Interviewer: The target is SSU ribosomal protein S30P/sigma 54 modulation protein from Gammaproteobacteria.

Target sequence: MIIDITSKSIDITPTIRERIENRFAKLEKPQIPLIKPQVIITREKQDYKVEAKIGVPNGQLFASEQHEDLYAAINGLGHKLERQLRRHHTKPITERVDSSLDVNQSASSNL

Starting nanobody, numbered sequentially: QVQLQESGGGLVQPGGSLRLSCAASGFSFSDYSMRWYRQAPGEEREFVAFILGDASDINYADSVKGRFTISRDNGKNTLYLQMNSLKPEDTAVYFCVAIDDDGDRSWGQGTQVTVSS

Here is the predicted structure of the unmutated complex.
């Protein structure tokens, strides 16, 4: 899975990238493609904020997690996305408003 | 089983230096973020410093910035805290903390640091 991982506050090392990629691999399902996943990491004082935006058929997912430990924030983000994927499957698609998940929401929170 | 053992504490005069060590075993040390906390008598535990598993990001409490340096040697499974320009306000028990991917903390037993004339 190719994930666009960015931060203005920390370096995205190979170790950090691997942690995110491994956690996001658990989200993959054959029947639900994950489209252009994006992750933004911000260090806010003593905490890390991780935000994700993921395209899915007929919708988008957005999640945010904050924790004092980056690896725990990544894991919590993955759990939130898993829950949203389950709700996306069980909800009528016509009730979703795609415009609420626009491409710039996660990036603007760090600037 | 996560095991953390601090050492290097002691009595030192104001302006002095100490180096704390935390020997880690029972887990893959390089996979864990590490922190130092301290607790003075009658006070809540206070954050001192943290370091990511690969040492790529480090942060300090404002009260120790510029005086304390956190580091790790992943080859020796050891966390360090170099404490310079010590003040009486730094008197506390210092704890080494490992944080897993669920955010659960494992604490060492602590080492006493006393800064006094």
């Amino acid at each position: 899975m190719i994930i666009d991982i960015t931060s203005k506050s920390i370096d995205i090392t190979p170790t950090i990238r691997e942690r995110i990629e491994n956690r996001f691999a658990k989200l993959e399902k054959p029947q639900i493609p994950l489209i252009k996943p994006q992750v933004i990491i911000t260090r806010e004082k003593q905490d890390y904020k991780v935000e994700a935006k993921i395209g899915v058929p007929n919708g988008q997912l957005f999640a945010s997690e904050q924790h004092e430990d980056l690896y725990a924030a990544i894991n919590g983000l993955g759990h939130k996305l898993e829950r949203q994927l389950r709700r996306h499957h069980t909800k009528p698609i016509t009730e979703r408003v795609d415009s609420s998940l626009d491409v710039n929401q996660s990036a603007s929170s760090n600037l | 089983q996560v095991q953390l053992q601090e050492s290097g504490g002691g009595l030192v005069q104001p302006g002095g230096s100490l180096r704390l060590s935390c020997a880690a075993s029972g887990f893959s040390f390089s996979d864990y973020s590490m922190r130092w906390y301290r607790q003075a008598p009658g006070e809540e535990r206070e954050f001192v410093a943290f370091i990511l598993g690969d040492a790529s990001d480090i942060n300090y409490a404002d009260s120790v910035k510029g005086r304390f340096t956190i580091s790790r040697d992943n080859g020796k499974n050891t966390l360090y805290l170099q404490m310079n320009s010590l003040k009486p306000e730094d008197t506390a028990v210092y704890f080494c903390v490992a944080i897993d991917d669920d955010g659960d903390r494992s604490w060492g037993q602590g080492t006493q640091v006393t800064v006094s004339s």

Designer: Every structure and outcome here is computed, with each verdict resting on a predicted interface rather than an experiment.

Interviewer: What happens with L52V and G103R in the binder?

Designer: The variant greatly underperforms the start in silico. Binder Leu52 in CDR2 rests against target Tyr48 and Leu70, while Gly103 in CDR3 grazes target His67 and Ala72. After substitution, no reliable pose emerges. Valine may fall short, or arginine may crowd the interface.

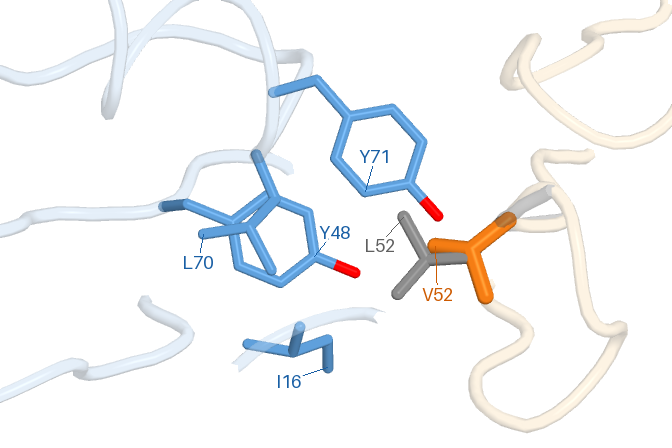
L52V is overlaid on the earlier pose, old side chain gray and new orange, with target Ile16, Tyr48, Leu70 and Tyr71 blue. These views use one predicted model apiece and draw its polar contacts as dashes; the text goes by what most predictions agree on, which may be fewer bonds.

Interviewer: What about F50Y with D54F?

Designer: It is far inferior to the start by the score. Binder Phe50 originally meets target Tyr48, and Asp54 hydrogen-bonds to target Thr13 while touching Thr15. The variant cannot be placed confidently, perhaps because phenylalanine cannot supply that hydrogen bond or tyrosine's hydroxyl lacks room.

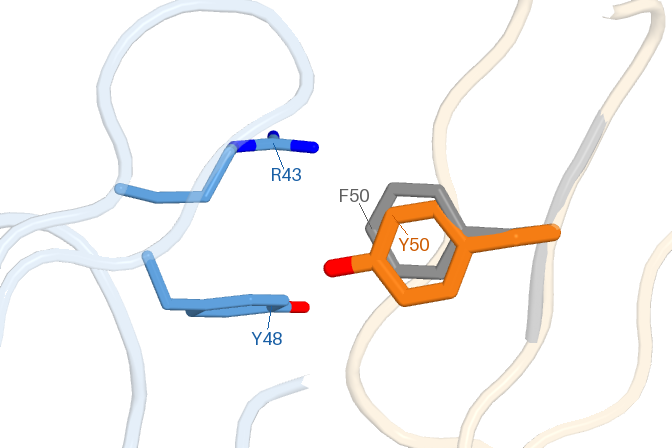
F50Y is overlaid near target Arg43 and Tyr48.

Interviewer: And I58W with I99R?

Designer: This underperforms the start in silico. Binder position 58 goes from brushing target Arg43 to forming a backbone hydrogen bond with it. Arg99 keeps isoleucine's contact with target Asp69 and adds His67. These gains do not explain the decline.

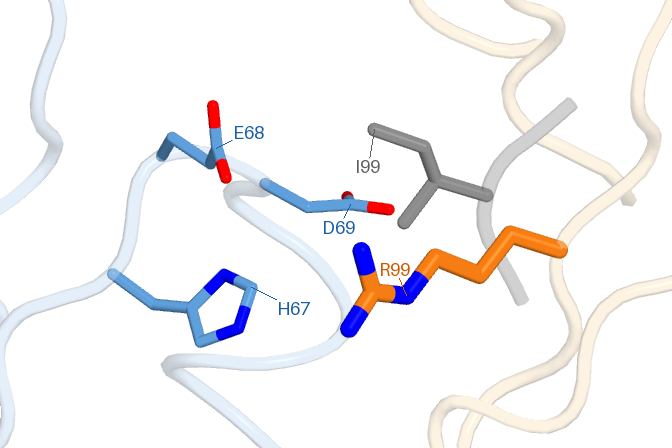
I99R appears with target His67, Glu68 and Asp69.

Interviewer: How do S33Y and D57M fare?

Designer: By the score, they are much inferior to the start. Binder Ser33 in CDR1 hydrogen-bonds to target Asp69. Binder Asp57 touches target Ile10, forms a salt bridge with Arg43 and hydrogen-bonds to Tyr48. The variant's placement is uncertain; tyrosine's bulk or methionine's lack of charge could be responsible.

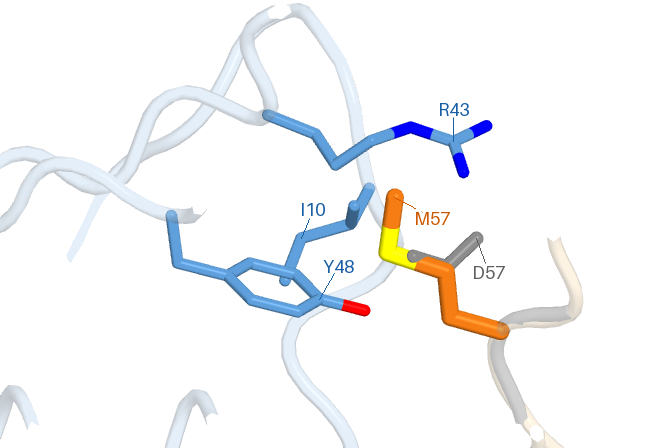
D57M is overlaid beside target Ile10, Arg43 and Tyr48.

Interviewer: What about S33K with D101S?

Designer: The pair heavily underperforms the start in silico. Besides replacing Ser33, it removes binder Asp101, which pairs with target Arg19 and bonds through its backbone to Asn75. Lysine might seem suited to target Asp69, but no dependable pose results, possibly because it is too long.

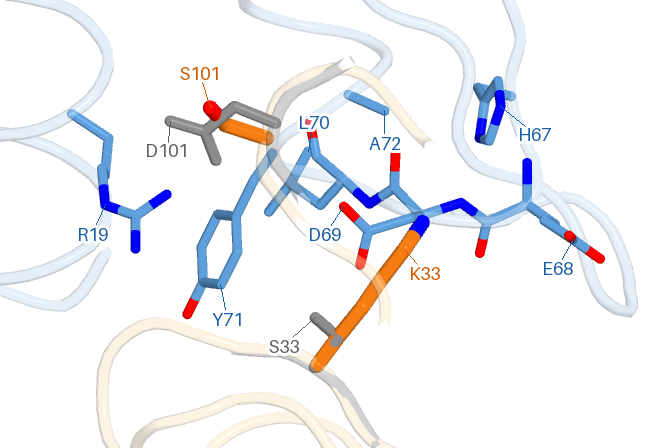
S33K and D101S are overlaid near target Arg19, Asp69 and Tyr71.

Interviewer: And D101N with D102R?

Designer: That is far inferior to the start by the score. Both binder aspartates originally hydrogen-bond to target Asn75, and the variant has no clear placement. Making this acidic stretch positive may be unfavorable near target Arg19.

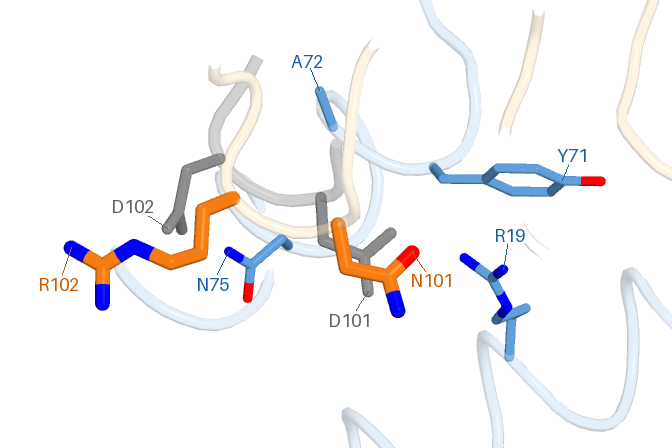
D101N and D102R are overlaid near target Arg19, Tyr71, Ala72 and Asn75.

Interviewer: What do R35F and D101G do?

Designer: In silico, they underperform the start by a wide margin. Binder Arg35 holds target Glu68 through packing, a salt bridge and a hydrogen bond to its backbone. No convincing pose remains. Phenylalanine cannot pair with that charge, and glycine may loosen CDR3 near target Asn75.

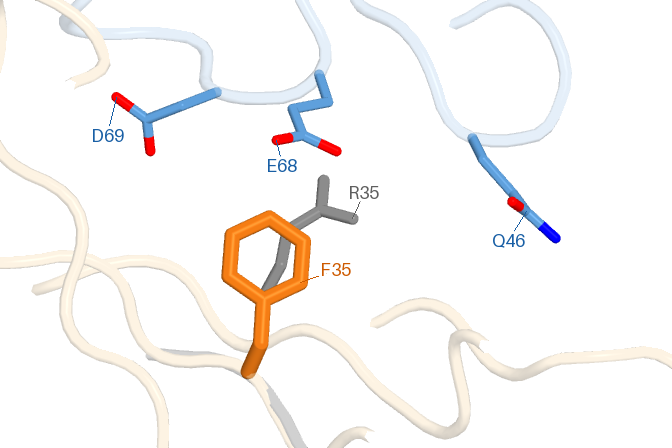
R35F is overlaid beside target Gln46, Glu68 and Asp69.

Interviewer: How about G53D with D57G?

Designer: The variant is greatly inferior by the score, so the start remains the best design so far. Binder Gly53's backbone normally bonds to target Tyr71, and a side chain may not fit there. Glycine at 57 also removes the carboxylate facing target Arg43. Either could explain the unresolved pose.

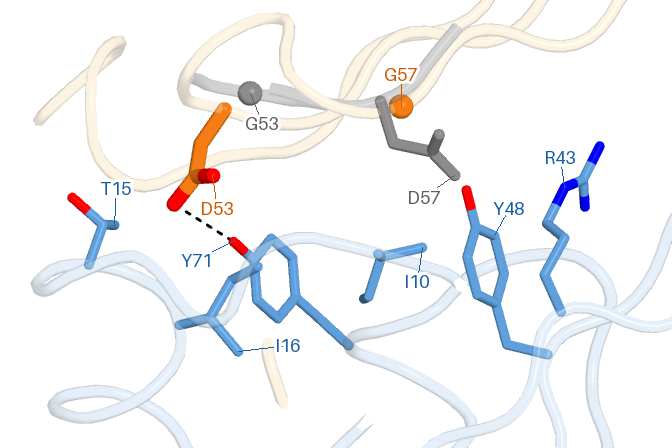
D57G and G53D appear with target Arg43, Tyr48 and Tyr71.

Interviewer: And I58T with D102E?

Designer: This outperforms the start in silico and becomes the best design so far. Binder Thr58 turns a marginal contact with target Arg43 into a backbone hydrogen bond, while Glu102 keeps the acidic charge and the bond to target Asn75. Binder Asp101 gains packing against target Tyr71 but loses its Arg19 salt bridge, which therefore seems dispensable. Trp58 makes the same backbone bond in an inferior variant, so that bond guarantees nothing, and neither substitution earns separate credit.

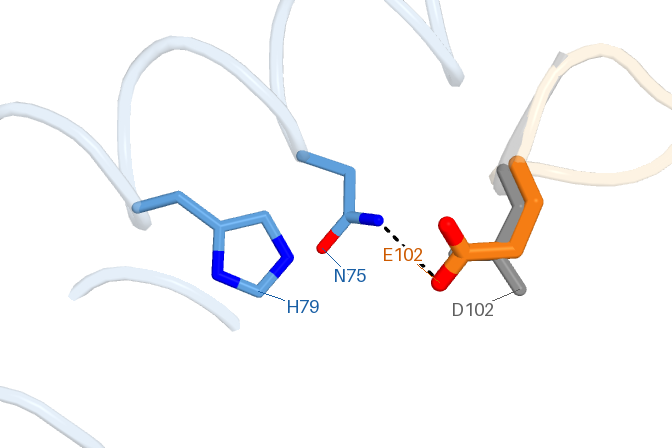
D102E appears with target Asn75 and His79.

Interviewer: Carrying both forward, what about L52D and G103S?

Designer: They are far inferior to the best design so far by the score. Binder Leu52 lies against target Leu70, and Gly103 skims target His67 and Ala72. The variant has no trustworthy pose, plausibly because a charge suits that hydrophobic neighbor of position 52 poorly.

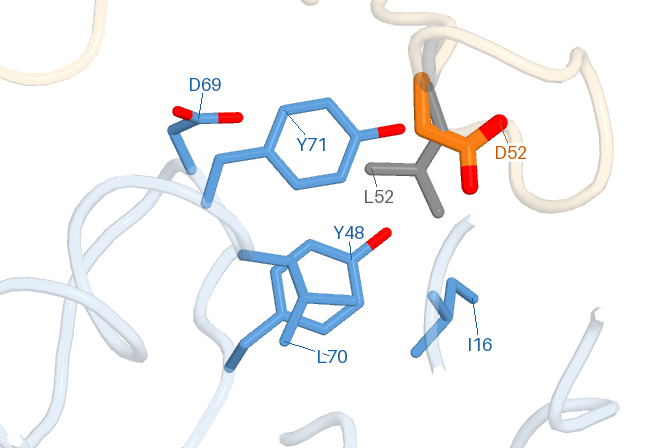
L52D is overlaid near target Ile16, Tyr48, Leu70 and Tyr71.

Interviewer: And G103S with D54E?

Designer: That pairing severely underperforms in silico, with no settled pose. Lengthening binder Asp54 could spoil its bond to target Thr13. However, every variant replacing binder Gly103 fares badly, so serine may contribute.

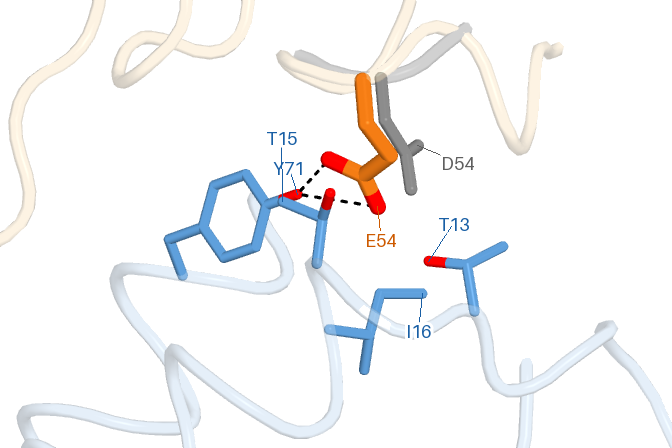
D54E appears with target Thr13, Thr15, Ile16 and Tyr71.

Interviewer: What comes of S33T with I99E?

Designer: The result is much inferior by the score. Both binder positions leave target Asp69 as the nanobody adopts another pose. Thr33 only grazes target Lys80, while Glu99 forms a salt bridge with that lysine but sits near the like charge of target Glu65. Repulsion from Asp69 may disfavor the original arrangement.

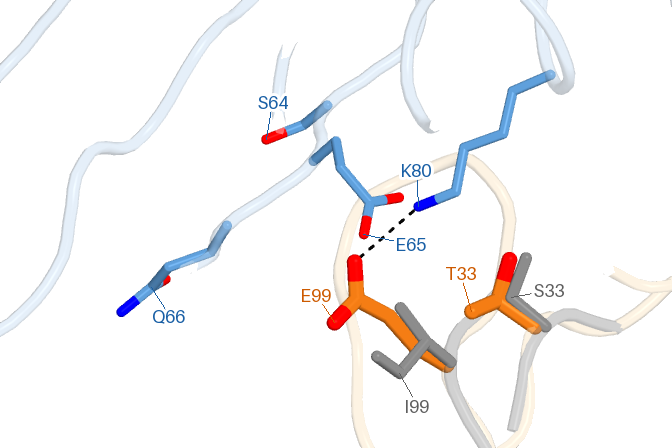
I99E and S33T appear near target Glu65 and Lys80, with the old binder overlaid.

Interviewer: How about S33E and D57N?

Designer: They underperform sharply in silico, leaving the pose uncertain. Glutamate would put a negative charge where binder Ser33 bonds to target Asp69, and asparagine cannot keep the salt bridge to target Arg43. Both may worsen the charge match.

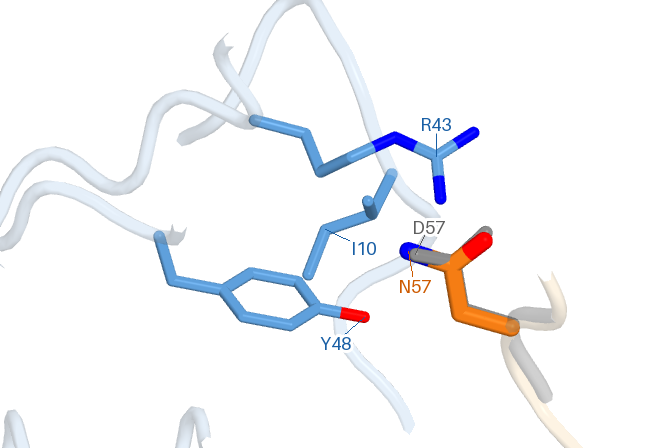
D57N is overlaid beside target Ile10, Arg43 and Tyr48.

Interviewer: And S33I with E102D?

Designer: By the score this is far inferior, and no reliable placement emerges. Binder Asp102 already bonds to target Asn75 in the starting design, so suspicion falls more on Ile33, which is branched and has no hydroxyl for target Asp69.

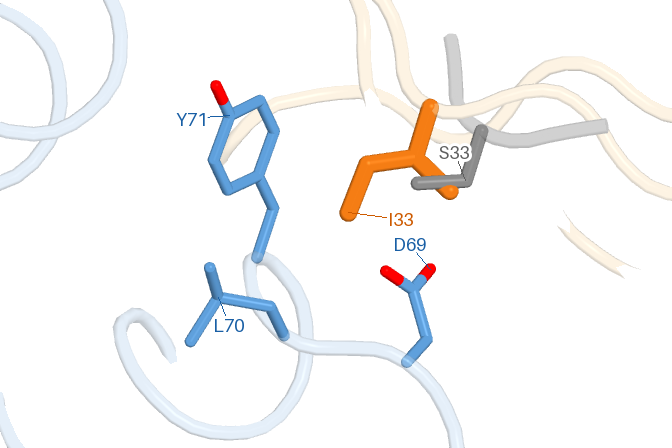
S33I appears with target Asp69, Leu70 and Tyr71.

Interviewer: What about I99R with R105E?

Designer: The variant greatly underperforms in silico. Binder Ile99 touches target Asp69 and Arg105 forms a salt bridge with target Glu68, but afterward the pose is undetermined. Since Arg99 permits a pose in an earlier variant, reversing the charge facing Glu68 is the likelier problem.

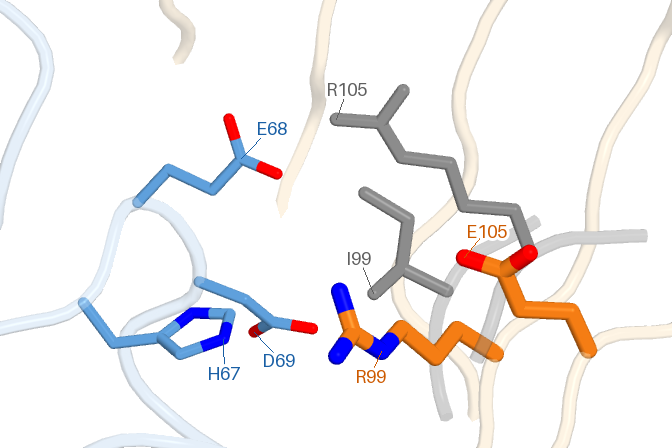
I99R and R105E appear with target His67, Glu68 and Asp69.

Interviewer: How do D101E and R105K fare?

Designer: They are superior by the score, and both join the best design so far. Binder Lys105 preserves the salt bridge to target Glu68. Glu101 retains the backbone bond to target Asn75 but loses aspartate's packing against Tyr71 and Asn75. Both charges are conserved, though the contacts do not account for the gain.

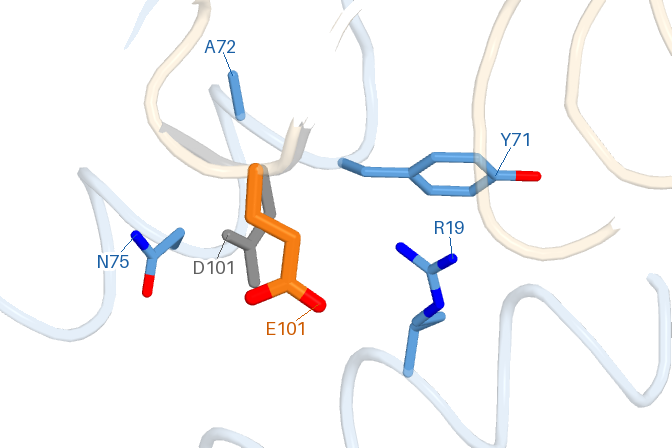
D101E appears with target Arg19, Tyr71, Ala72 and Asn75.

Interviewer: And R35K with I99L?

Designer: This outperforms the best design so far in silico, so both substitutions stay. Binder Lys35 keeps the packing and salt bridge with target Glu68 but drops the bond to its backbone. Leu99 reaches target Glu68 as well as Asp69.

Elsewhere, binder Leu52 gains packing against target Tyr71, binder Asp54 adds a backbone bond to it, and binder Asp57 settles against target Tyr48. Binder Asn59 loses its bond to target Lys45's backbone. The fit may be closer overall, but the two contributions cannot be separated.

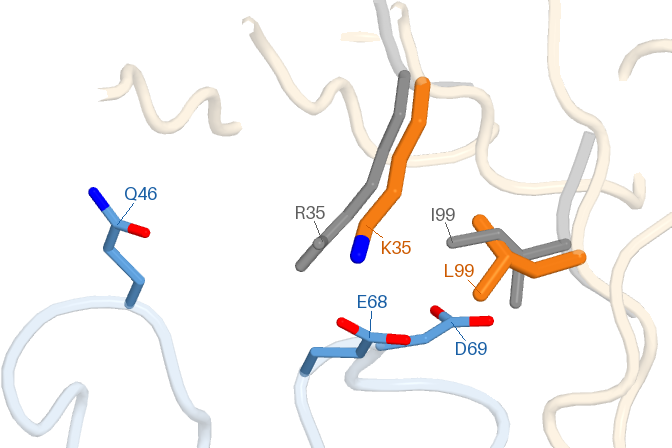
R35K and I99L appear with target Gln46, Glu68 and Asp69.

Interviewer: What happens with D31I and S33R?

Designer: They are far inferior by the score, with no credible pose. Binder Asp31 has a backbone bond and a salt bridge to target Arg19, and isoleucine cannot maintain the latter. Arginine may also be too large for serine's place beside target Asp69.

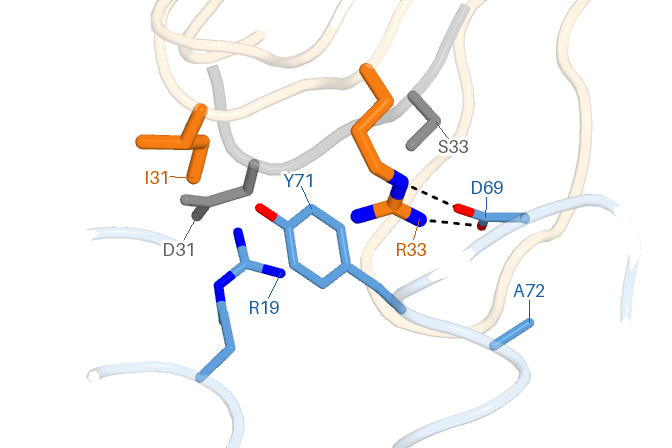
S33R and D31I appear with target Arg19, Asp69, Tyr71 and Ala72.

Interviewer: And L52T with S56R?

Designer: In silico, the pair underperforms heavily. Binder Leu52 nestles among target Ile16, Leu70 and Tyr71, while Ser56 brushes target Thr13 and Ile16. The variant shifts to another pose, where Thr52 meets target His79 and Arg56 has no consistent partner. Smaller, polar threonine may fill the hydrophobic patch poorly.

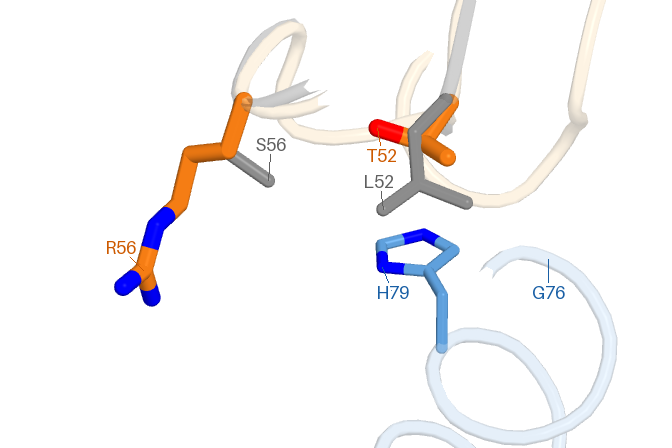
L52T and S56R appear with target Gly76 and His79, with the old binder overlaid.

Interviewer: Which design is best overall?

Designer: The one carrying R35K, I58T, I99L, D101E, D102E and R105K. It is far superior to the start by the score, and its interface is confidently predicted.

Final sequence: QVQLQESGGGLVQPGGSLRLSCAASGFSFSDYSMKWYRQAPGEEREFVAFILGDASDTNYADSVKGRFTISRDNGKNTLYLQMNSLKPEDTAVYFCVALDEEGDKSWGQGTQVTVSS

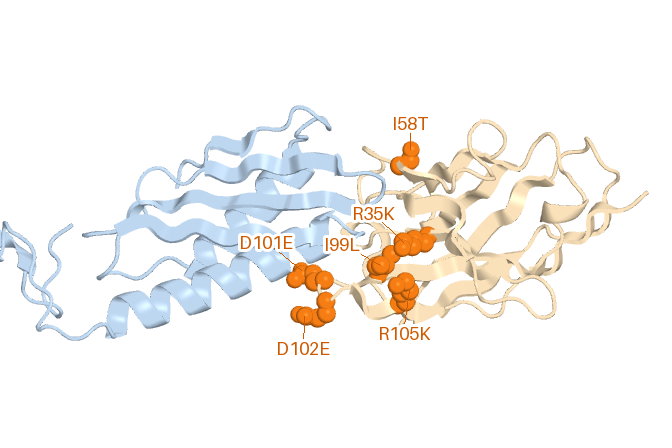
The whole complex shows the target in pale blue and the binder in pale orange, with substituted side chains as orange spheres.

Interviewer: What does this target want from a binder?

Designer: The predictions favor matched charges around a hydrophobic center. Binder positions 35 and 105 suit positive side chains, here lysines, facing target Glu68. Binder Asp31 and Asp57 pair with target Arg19 and Arg43, respectively, and glutamates at 101 and 102 sit by target Asn75.

In the center, they favor binder Leu52 against target Ile16, Leu70 and Tyr71, Phe50 against target Tyr48, and Leu99 against target Glu68 and Asp69. Small binder Ser33 bonds to target Asp69, Gly53 and Asp54 to target Tyr71, and Thr58 and Asn59 to target Arg43. The binder's framework residues Phe47 and Tyr60 meet target Gln46.

They disfavor variants that remove or reverse those charges, make position 52 smaller or polar, enlarge Ser33 or Asp54, or replace Gly53 or Gly103. Because the substitutions come in pairs, each single-position preference remains an inference.